Student: The target is an ArpU family transcriptional regulator from Limosilactobacillus fermentum: MELFPQIDKQATIDRVRHFFWDDDRFEGICLRAGNYGLRSPTIDITGVKGSSAFNSTDDRLADIADCLHAICAVHEAIQSCRYSSRVILKERFLPGFRDRMYVKELAPKLGRYSDDGYKALEERACLDFADIIEPKCAVYRVDRQLIPDFHVYFKSGMNQESNGDQAGTTRG

The starting design is a 73-residue minibinder: SRLRAKLAGLVPVFQHPFRSAAEFAARRSSSSSDDDDDDDDSPPEYDAEFDALWLRNMEQYRRIYEIVLRALA

Where do they meet?

Tutor: All structures and outcomes here come from computation, not from measurement. The binder has two helices joined by an acidic loop. Its first helix lies against target Leu61, Ala62, Leu68, His69, Cys72 and Tyr140. Its second covers target His75, Gln79, Leu94 and Phe97 and forms salt bridges with target Lys90 and Arg98.

Student: Binder Asp40, in the loop, pairs with target Arg124, and binder Glu45, in helix 2, has a backbone hydrogen bond with target Arg86. Does D40S/E45P leave binding unchanged?

Tutor: No, predicted binding goes down, so the start remains the working design. The variant cannot be placed reliably, leaving its contacts unknown. Losing a charge or constraining the backbone with proline could each be responsible.

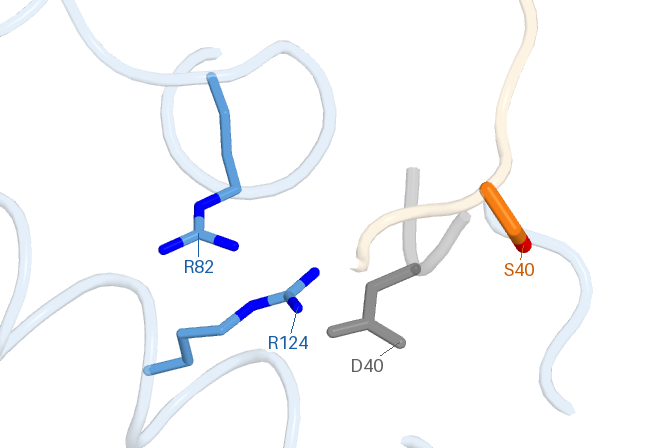
D40S superposed on the earlier pose near target Arg82 and Arg124, with the old side chain gray, the new one orange and target residues blue. These views use one predicted model apiece and draw its polar contacts as dashes; the text counts only contacts that most of the models share.

Student: D40W/E49Q changes that aspartate along with Glu49 in binder helix 2, which pairs with target Arg98. Tell me what it does to affinity.

Tutor: It leaves predicted affinity about unchanged and is not kept. In a shifted pose, binder Trp40 rests on target Cys81 and Arg82, while Gln49 has no stable partner. Binder Asp39 takes over the bridge to target Arg124, which may compensate.

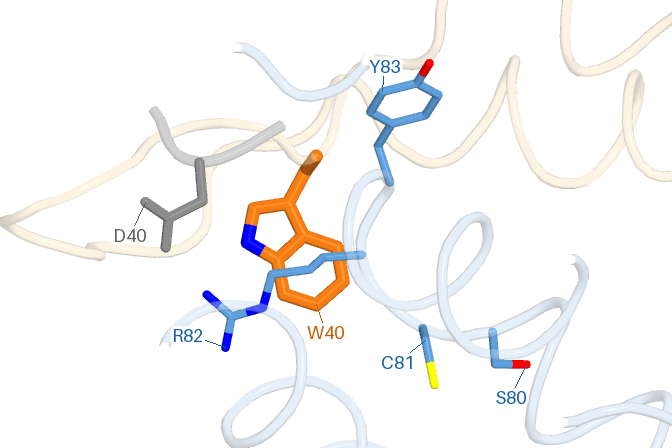
D40W with target Ser80, Cys81, Arg82 and Tyr83, the old binder superposed on the new pose.

Student: Gly9, in binder helix 1, only grazes target His69. What's the binding outcome of G9D?

Tutor: No meaningful shift is predicted, so glycine stays. The binder moves and Asp9 lies against that histidine, apparently adding little.

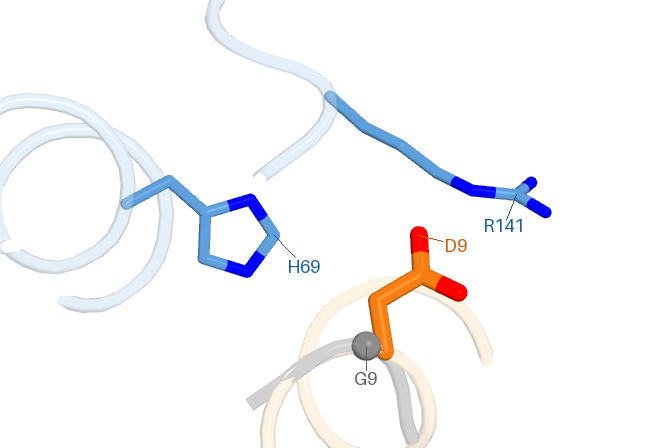
G9D beside target His69 and Arg141.

Student: Leu53, in binder helix 2, rests on target Phe97. Can you tell me whether L53V improves or worsens binding?

Tutor: Neither; it looks neutral in the prediction, and leucine stays. The pose adjusts and valine still reaches the ring, suggesting that a smaller hydrophobic side chain suffices.

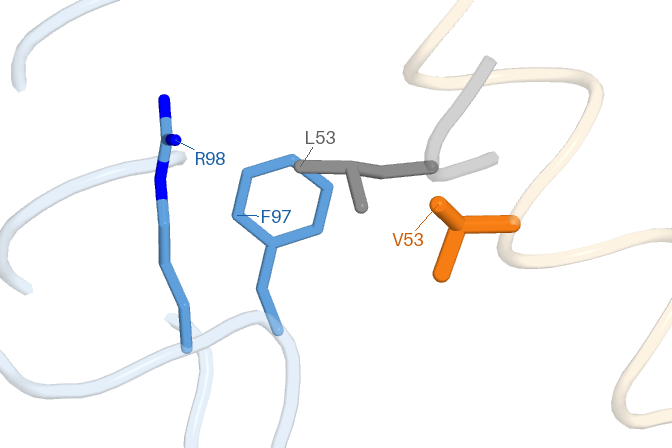
L53V beside target Phe97 and Arg98.

Student: G9E puts a longer acid where the binder's glycine brushes target His69. Would you classify it as affinity-enhancing, affinity-reducing or neutral?

Tutor: Neutral, as modelled, and it is not adopted. Glu9 touches the histidine and forms a salt bridge with target Arg141. Binder Lys6 loses its packing against target Asp66 and its hydrogen bond to target His69, perhaps cancelling the gain.

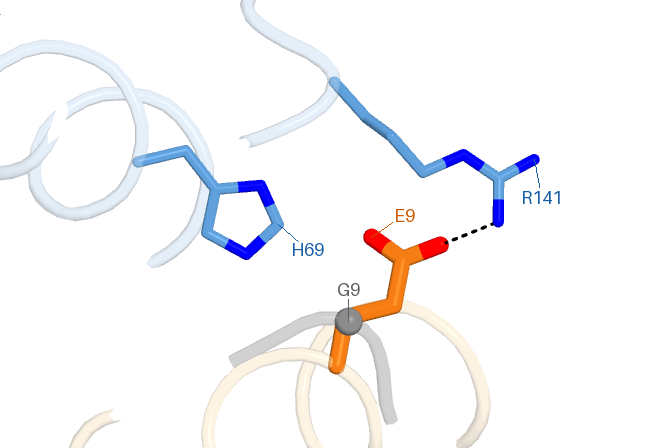
G9E beside target His69 and Arg141.

Student: Pro12 and Pro17, in binder helix 1, have no lasting target contacts. Does P12E/P17W leave binding unchanged?

Tutor: No, predicted binding goes up sharply, and this becomes the working design. In a shifted pose, binder Glu12 pairs with target Arg141. Binder Trp17 lies against target Cys72, His75 and Tyr140, hydrogen bonding to the histidine. Charge pairing, burial of a large ring and removal of two helix-disrupting prolines could all help, but this design cannot separate them.

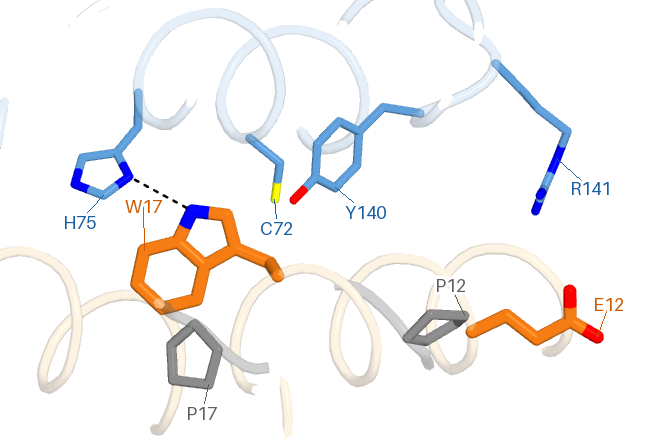
P17W and P12E with target Cys72, His75, Tyr140 and Arg141.

Student: In binder helix 2, Trp54 now touches target Leu38, Ile71 and His75. Binder Tyr61 hydrogen bonds to the backbone of target Ala33 and Asn35 and touches target Pro41, Ile43 and Leu68. What does W54I/Y61I do to affinity?

Tutor: It lowers predicted affinity, so both aromatics stay. The binder shifts, with Ile54 against target His75 and Gln79, and Ile61 reaching only target Leu68. Isoleucine offers neither a broad ring nor a hydroxyl, which probably matters at one or both positions.

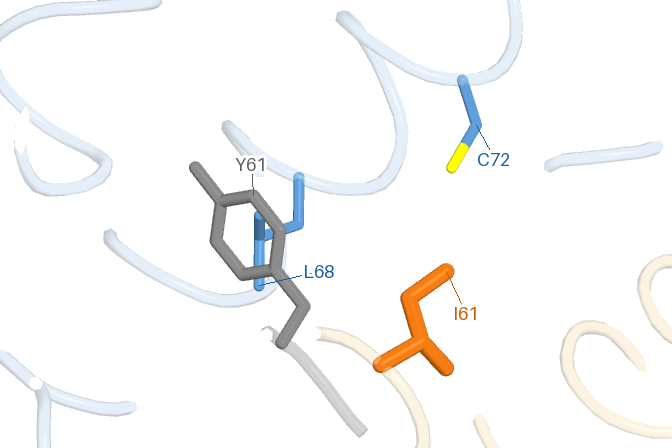
Y61I with target Leu68 and Cys72, the old binder superposed on the new pose.

Student: Leu3, in binder helix 1, contacts target Asp58, Leu61 and Ala62, while binder Glu12 pairs with target Arg141. What's the binding outcome of L3N/E12R?

Tutor: A large predicted reduction, and the pair is dropped. No trustworthy pose emerges to explain it. A polar group on a largely hydrophobic patch and a reversed charge are both plausible causes.

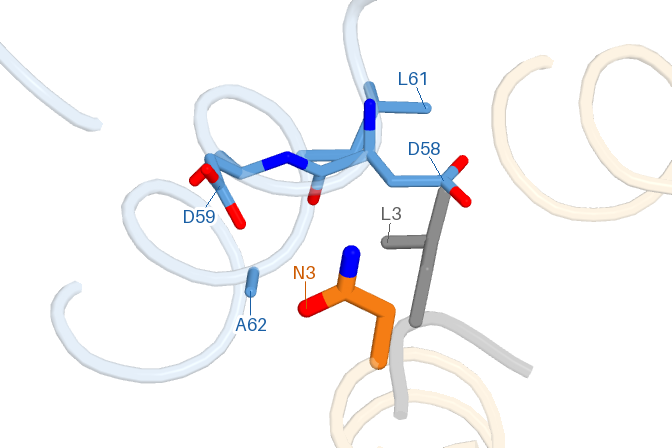
L3N near target Asp58, Asp59, Leu61 and Ala62.

Student: Phe50, in binder helix 2, sits among target Leu38, Lys90, Leu94 and Phe97. Does F50N improve or worsen binding?

Tutor: It worsens predicted binding greatly, so phenylalanine stays. Asn50 hydrogen bonds to target Lys90 and Glu91, but the pose moves and binder Asp47 loses its bridge to that lysine. Polar contacts seem a poor substitute for covering this hydrophobic surface.

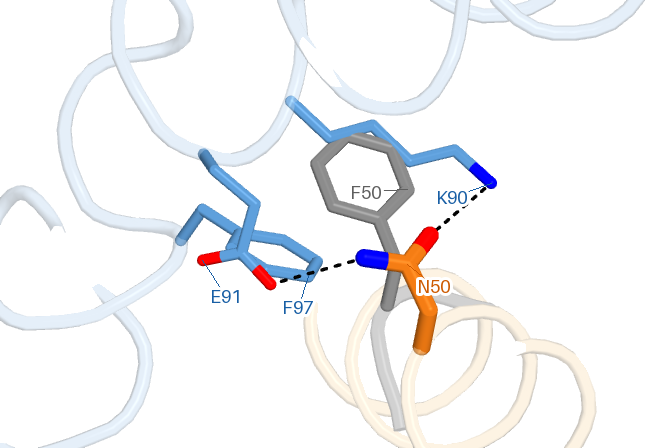
F50N with target Lys90, Glu91 and Phe97, the old binder superposed on the new pose.

Student: How would you classify E12R alone, replacing the glutamate that pairs with target Arg141?

Tutor: Strongly affinity-reducing in the prediction, and it is discarded. Binder Arg12 puts a positive charge near target Arg141, and the pose shifts, probably through repulsion. This mutation could account for the L3N/E12R result by itself, so the effect of L3N remains unknown.

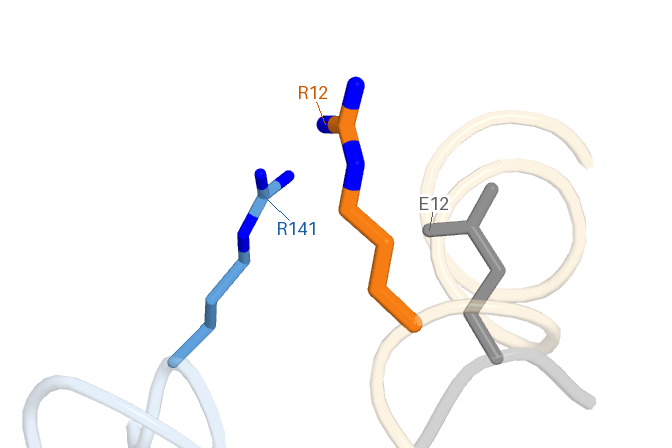
E12R beside target Arg141.

Student: Ala71, near the end of binder helix 2, has no consistent contact in the working design. Does A71L leave binding unchanged?

Tutor: No, predicted binding goes up, and A71L joins the working design. Leucine reaches Val48 in a target loop, likely burying hydrophobic surface that alanine is too short to cover. Binder Trp54 also trades target Leu38 for Phe97.

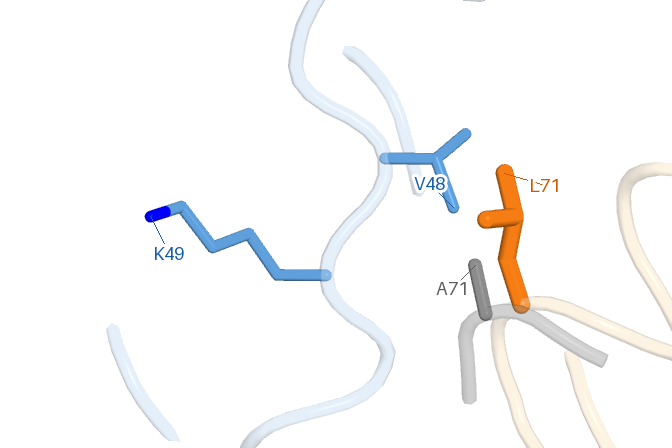
A71L beside target Val48 and Lys49.

Student: In binder helix 2, Tyr46 touches target Val87 and Glu91, hydrogen bonding to the latter, and Gln60 skims target Pro41. Tell me what Y46F/Q60E does to affinity.

Tutor: It lowers predicted affinity steeply and is set aside. Binder Phe46 keeps the packing without the hydrogen bond, and Glu60 finds no stable partner. The missing hydroxyl, the added charge or both may be to blame.

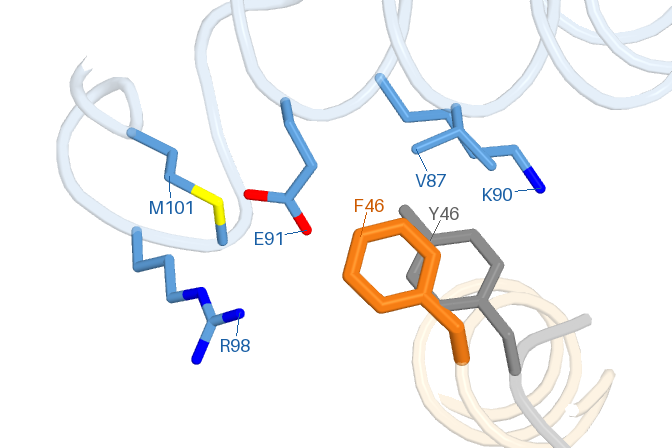
Y46F among target Val87, Lys90, Glu91, Arg98 and Met101.

Student: Binder Trp54 now lies against target His75, Leu94 and Phe97. What's the binding outcome of W54N?

Tutor: A large reduction in modelled binding, so tryptophan stays. Asparagine touches and hydrogen bonds to the histidine but misses the other two. Together with the isoleucine design, this suggests that the position needs a large ring to span the patch.

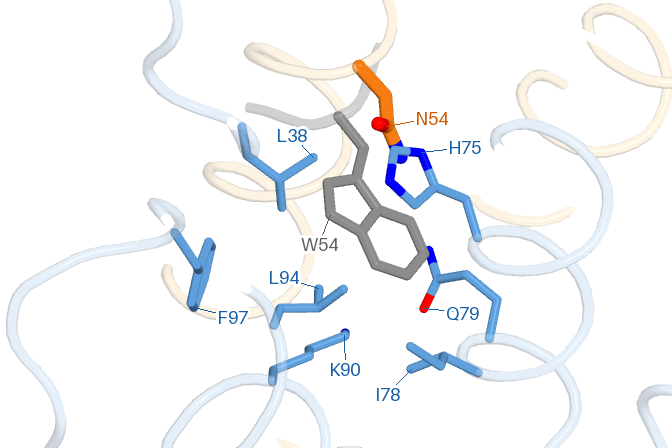
W54N among target Leu38, His75, Ile78, Gln79, Lys90, Leu94 and Phe97.

Student: His16, in binder helix 1, hydrogen bonds to target Glu76 and rests on target Val139 and Tyr140. Can you tell me whether H16R improves or worsens binding?

Tutor: It worsens predicted binding and is not kept. Arginine retains the packing and forms a salt bridge with target Glu76, but it also approaches target Lys136. Repulsion there may outweigh the bridge, or histidine may simply fit better.

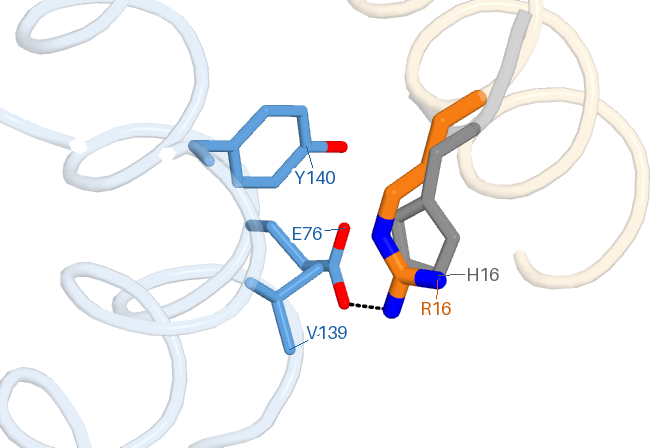
H16R beside target Glu76, Val139 and Tyr140.

Student: Met58, in binder helix 2, contacts target Tyr36, Ile71 and Cys72. Classify M58L as affinity-enhancing, affinity-reducing or neutral.

Tutor: Affinity-reducing, by a wide predicted margin, so methionine stays. Leucine holds none of those contacts, the pose shifts, and binder Asp47 loses its bridge to target Lys90. Branched leucine probably cannot reach where the longer, flexible methionine does.

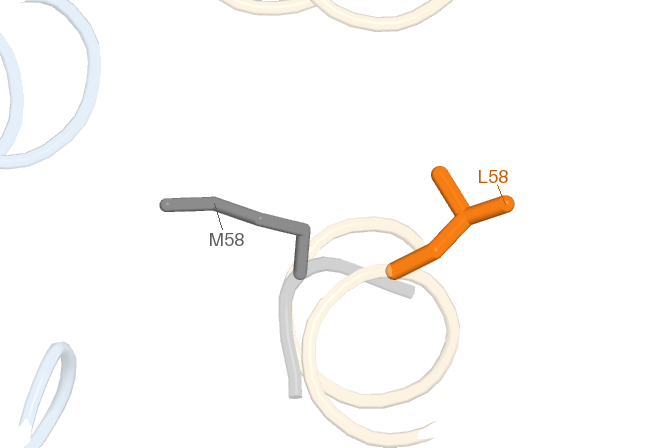
M58L with the old binder superposed on the new pose and no target residue near enough to draw.

Student: E12M puts an uncharged side chain in place of the glutamate paired with target Arg141. Does it leave binding unchanged?

Tutor: No, predicted binding goes down a long way, and glutamate stays. Methionine touches the arginine in a shifted pose but cannot form a salt bridge. With both neutral and positive replacements faring badly, the negative charge itself appears important.

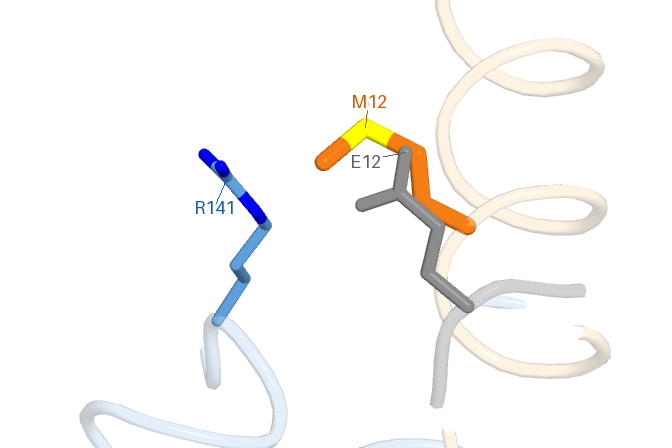
E12M beside target Arg141.

Student: Binder Trp17 contacts target Cys72, His75 and Tyr140, and binder Trp54 contacts target His75, Leu94 and Phe97. What does W17R/W54Q do to affinity?

Tutor: It lowers computed affinity greatly, so both tryptophans remain. Binder Arg17 touches and hydrogen bonds to target Tyr140 alone, while Gln54 hardly reaches the target. The pose shifts and helix 1 loses other hydrophobic contacts. Lost aromatic packing is the likely cause, though W17R's share is unclear.

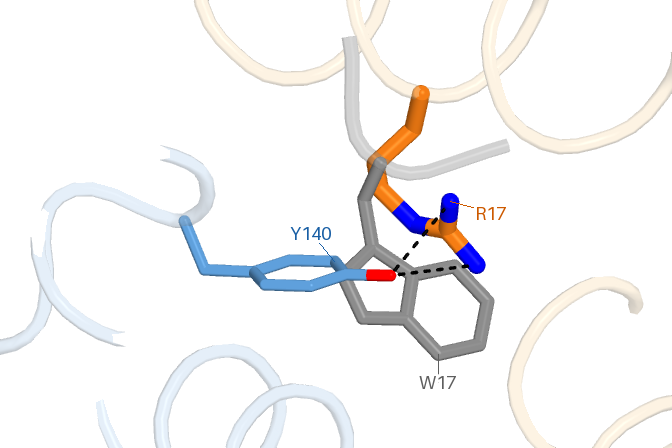
W17R with target Tyr140, the old binder superposed on the new pose.

Student: Binder His16 bonds to target Glu76 beside Val139 and Tyr140, and Asp47, in binder helix 2, pairs with target Arg86 and Lys90. What's the binding outcome of H16L/D47E?

Tutor: A predicted reduction, so the working design stands. In a shifted pose, binder Leu16 keeps the packing but lacks the hydrogen bond, and Glu47 rests on target Tyr83 without either salt bridge. Either loss could explain the result.

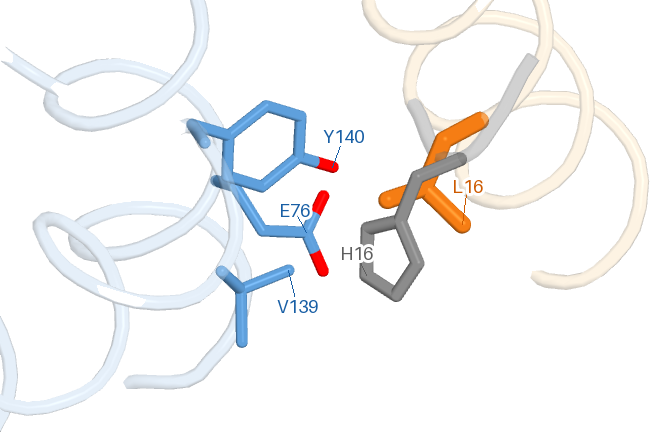
H16L beside target Glu76, Val139 and Tyr140.

Student: Which design comes out best overall?

Tutor: The one carrying P12E/P17W/A71L, which has a confidently modelled interface and is predicted to bind far better than the start: SRLRAKLAGLVEVFQHWFRSAAEFAARRSSSSSDDDDDDDDSPPEYDAEFDALWLRNMEQYRRIYEIVLRLLA

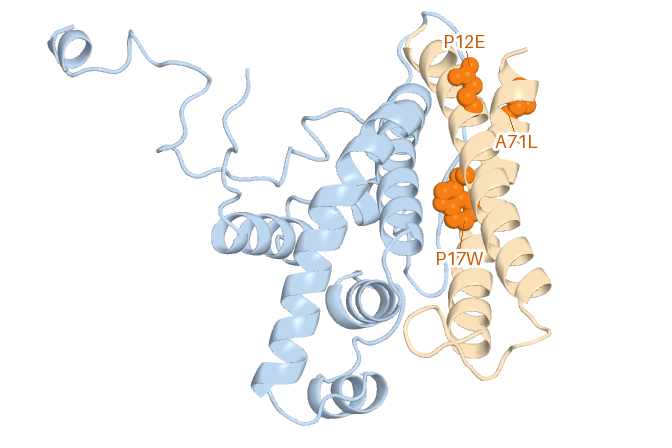
The whole final complex, with the target pale blue, the binder pale orange and the side chains that differ from the start as orange spheres.

Student: So what does this target want from a binder?

Tutor: On binder helix 1, the predictions favor a glutamate at 12 facing target Arg141. Placement seems to matter, since reaching that arginine from position 9 brings no net gain. They also favor His16 by target Glu76, and Trp17 against target Cys72, His75 and Tyr140, although position 17 is never changed alone.

On binder helix 2, they favor large aromatics at 50 and 54 around target Phe97, a flexible methionine at 58, and a leucine at 71 reaching target Val48. Paired mutations give less certain support for keeping binder Tyr46, Asp47 and Tyr61 with their polar contacts, while position 53 tolerates valine.

They argue against removing or reversing the charge at 12, placing arginine at 16, swapping methionine for leucine at 58, and exchanging the rings at 50 or 54 for small polar side chains, even ones that make new hydrogen bonds.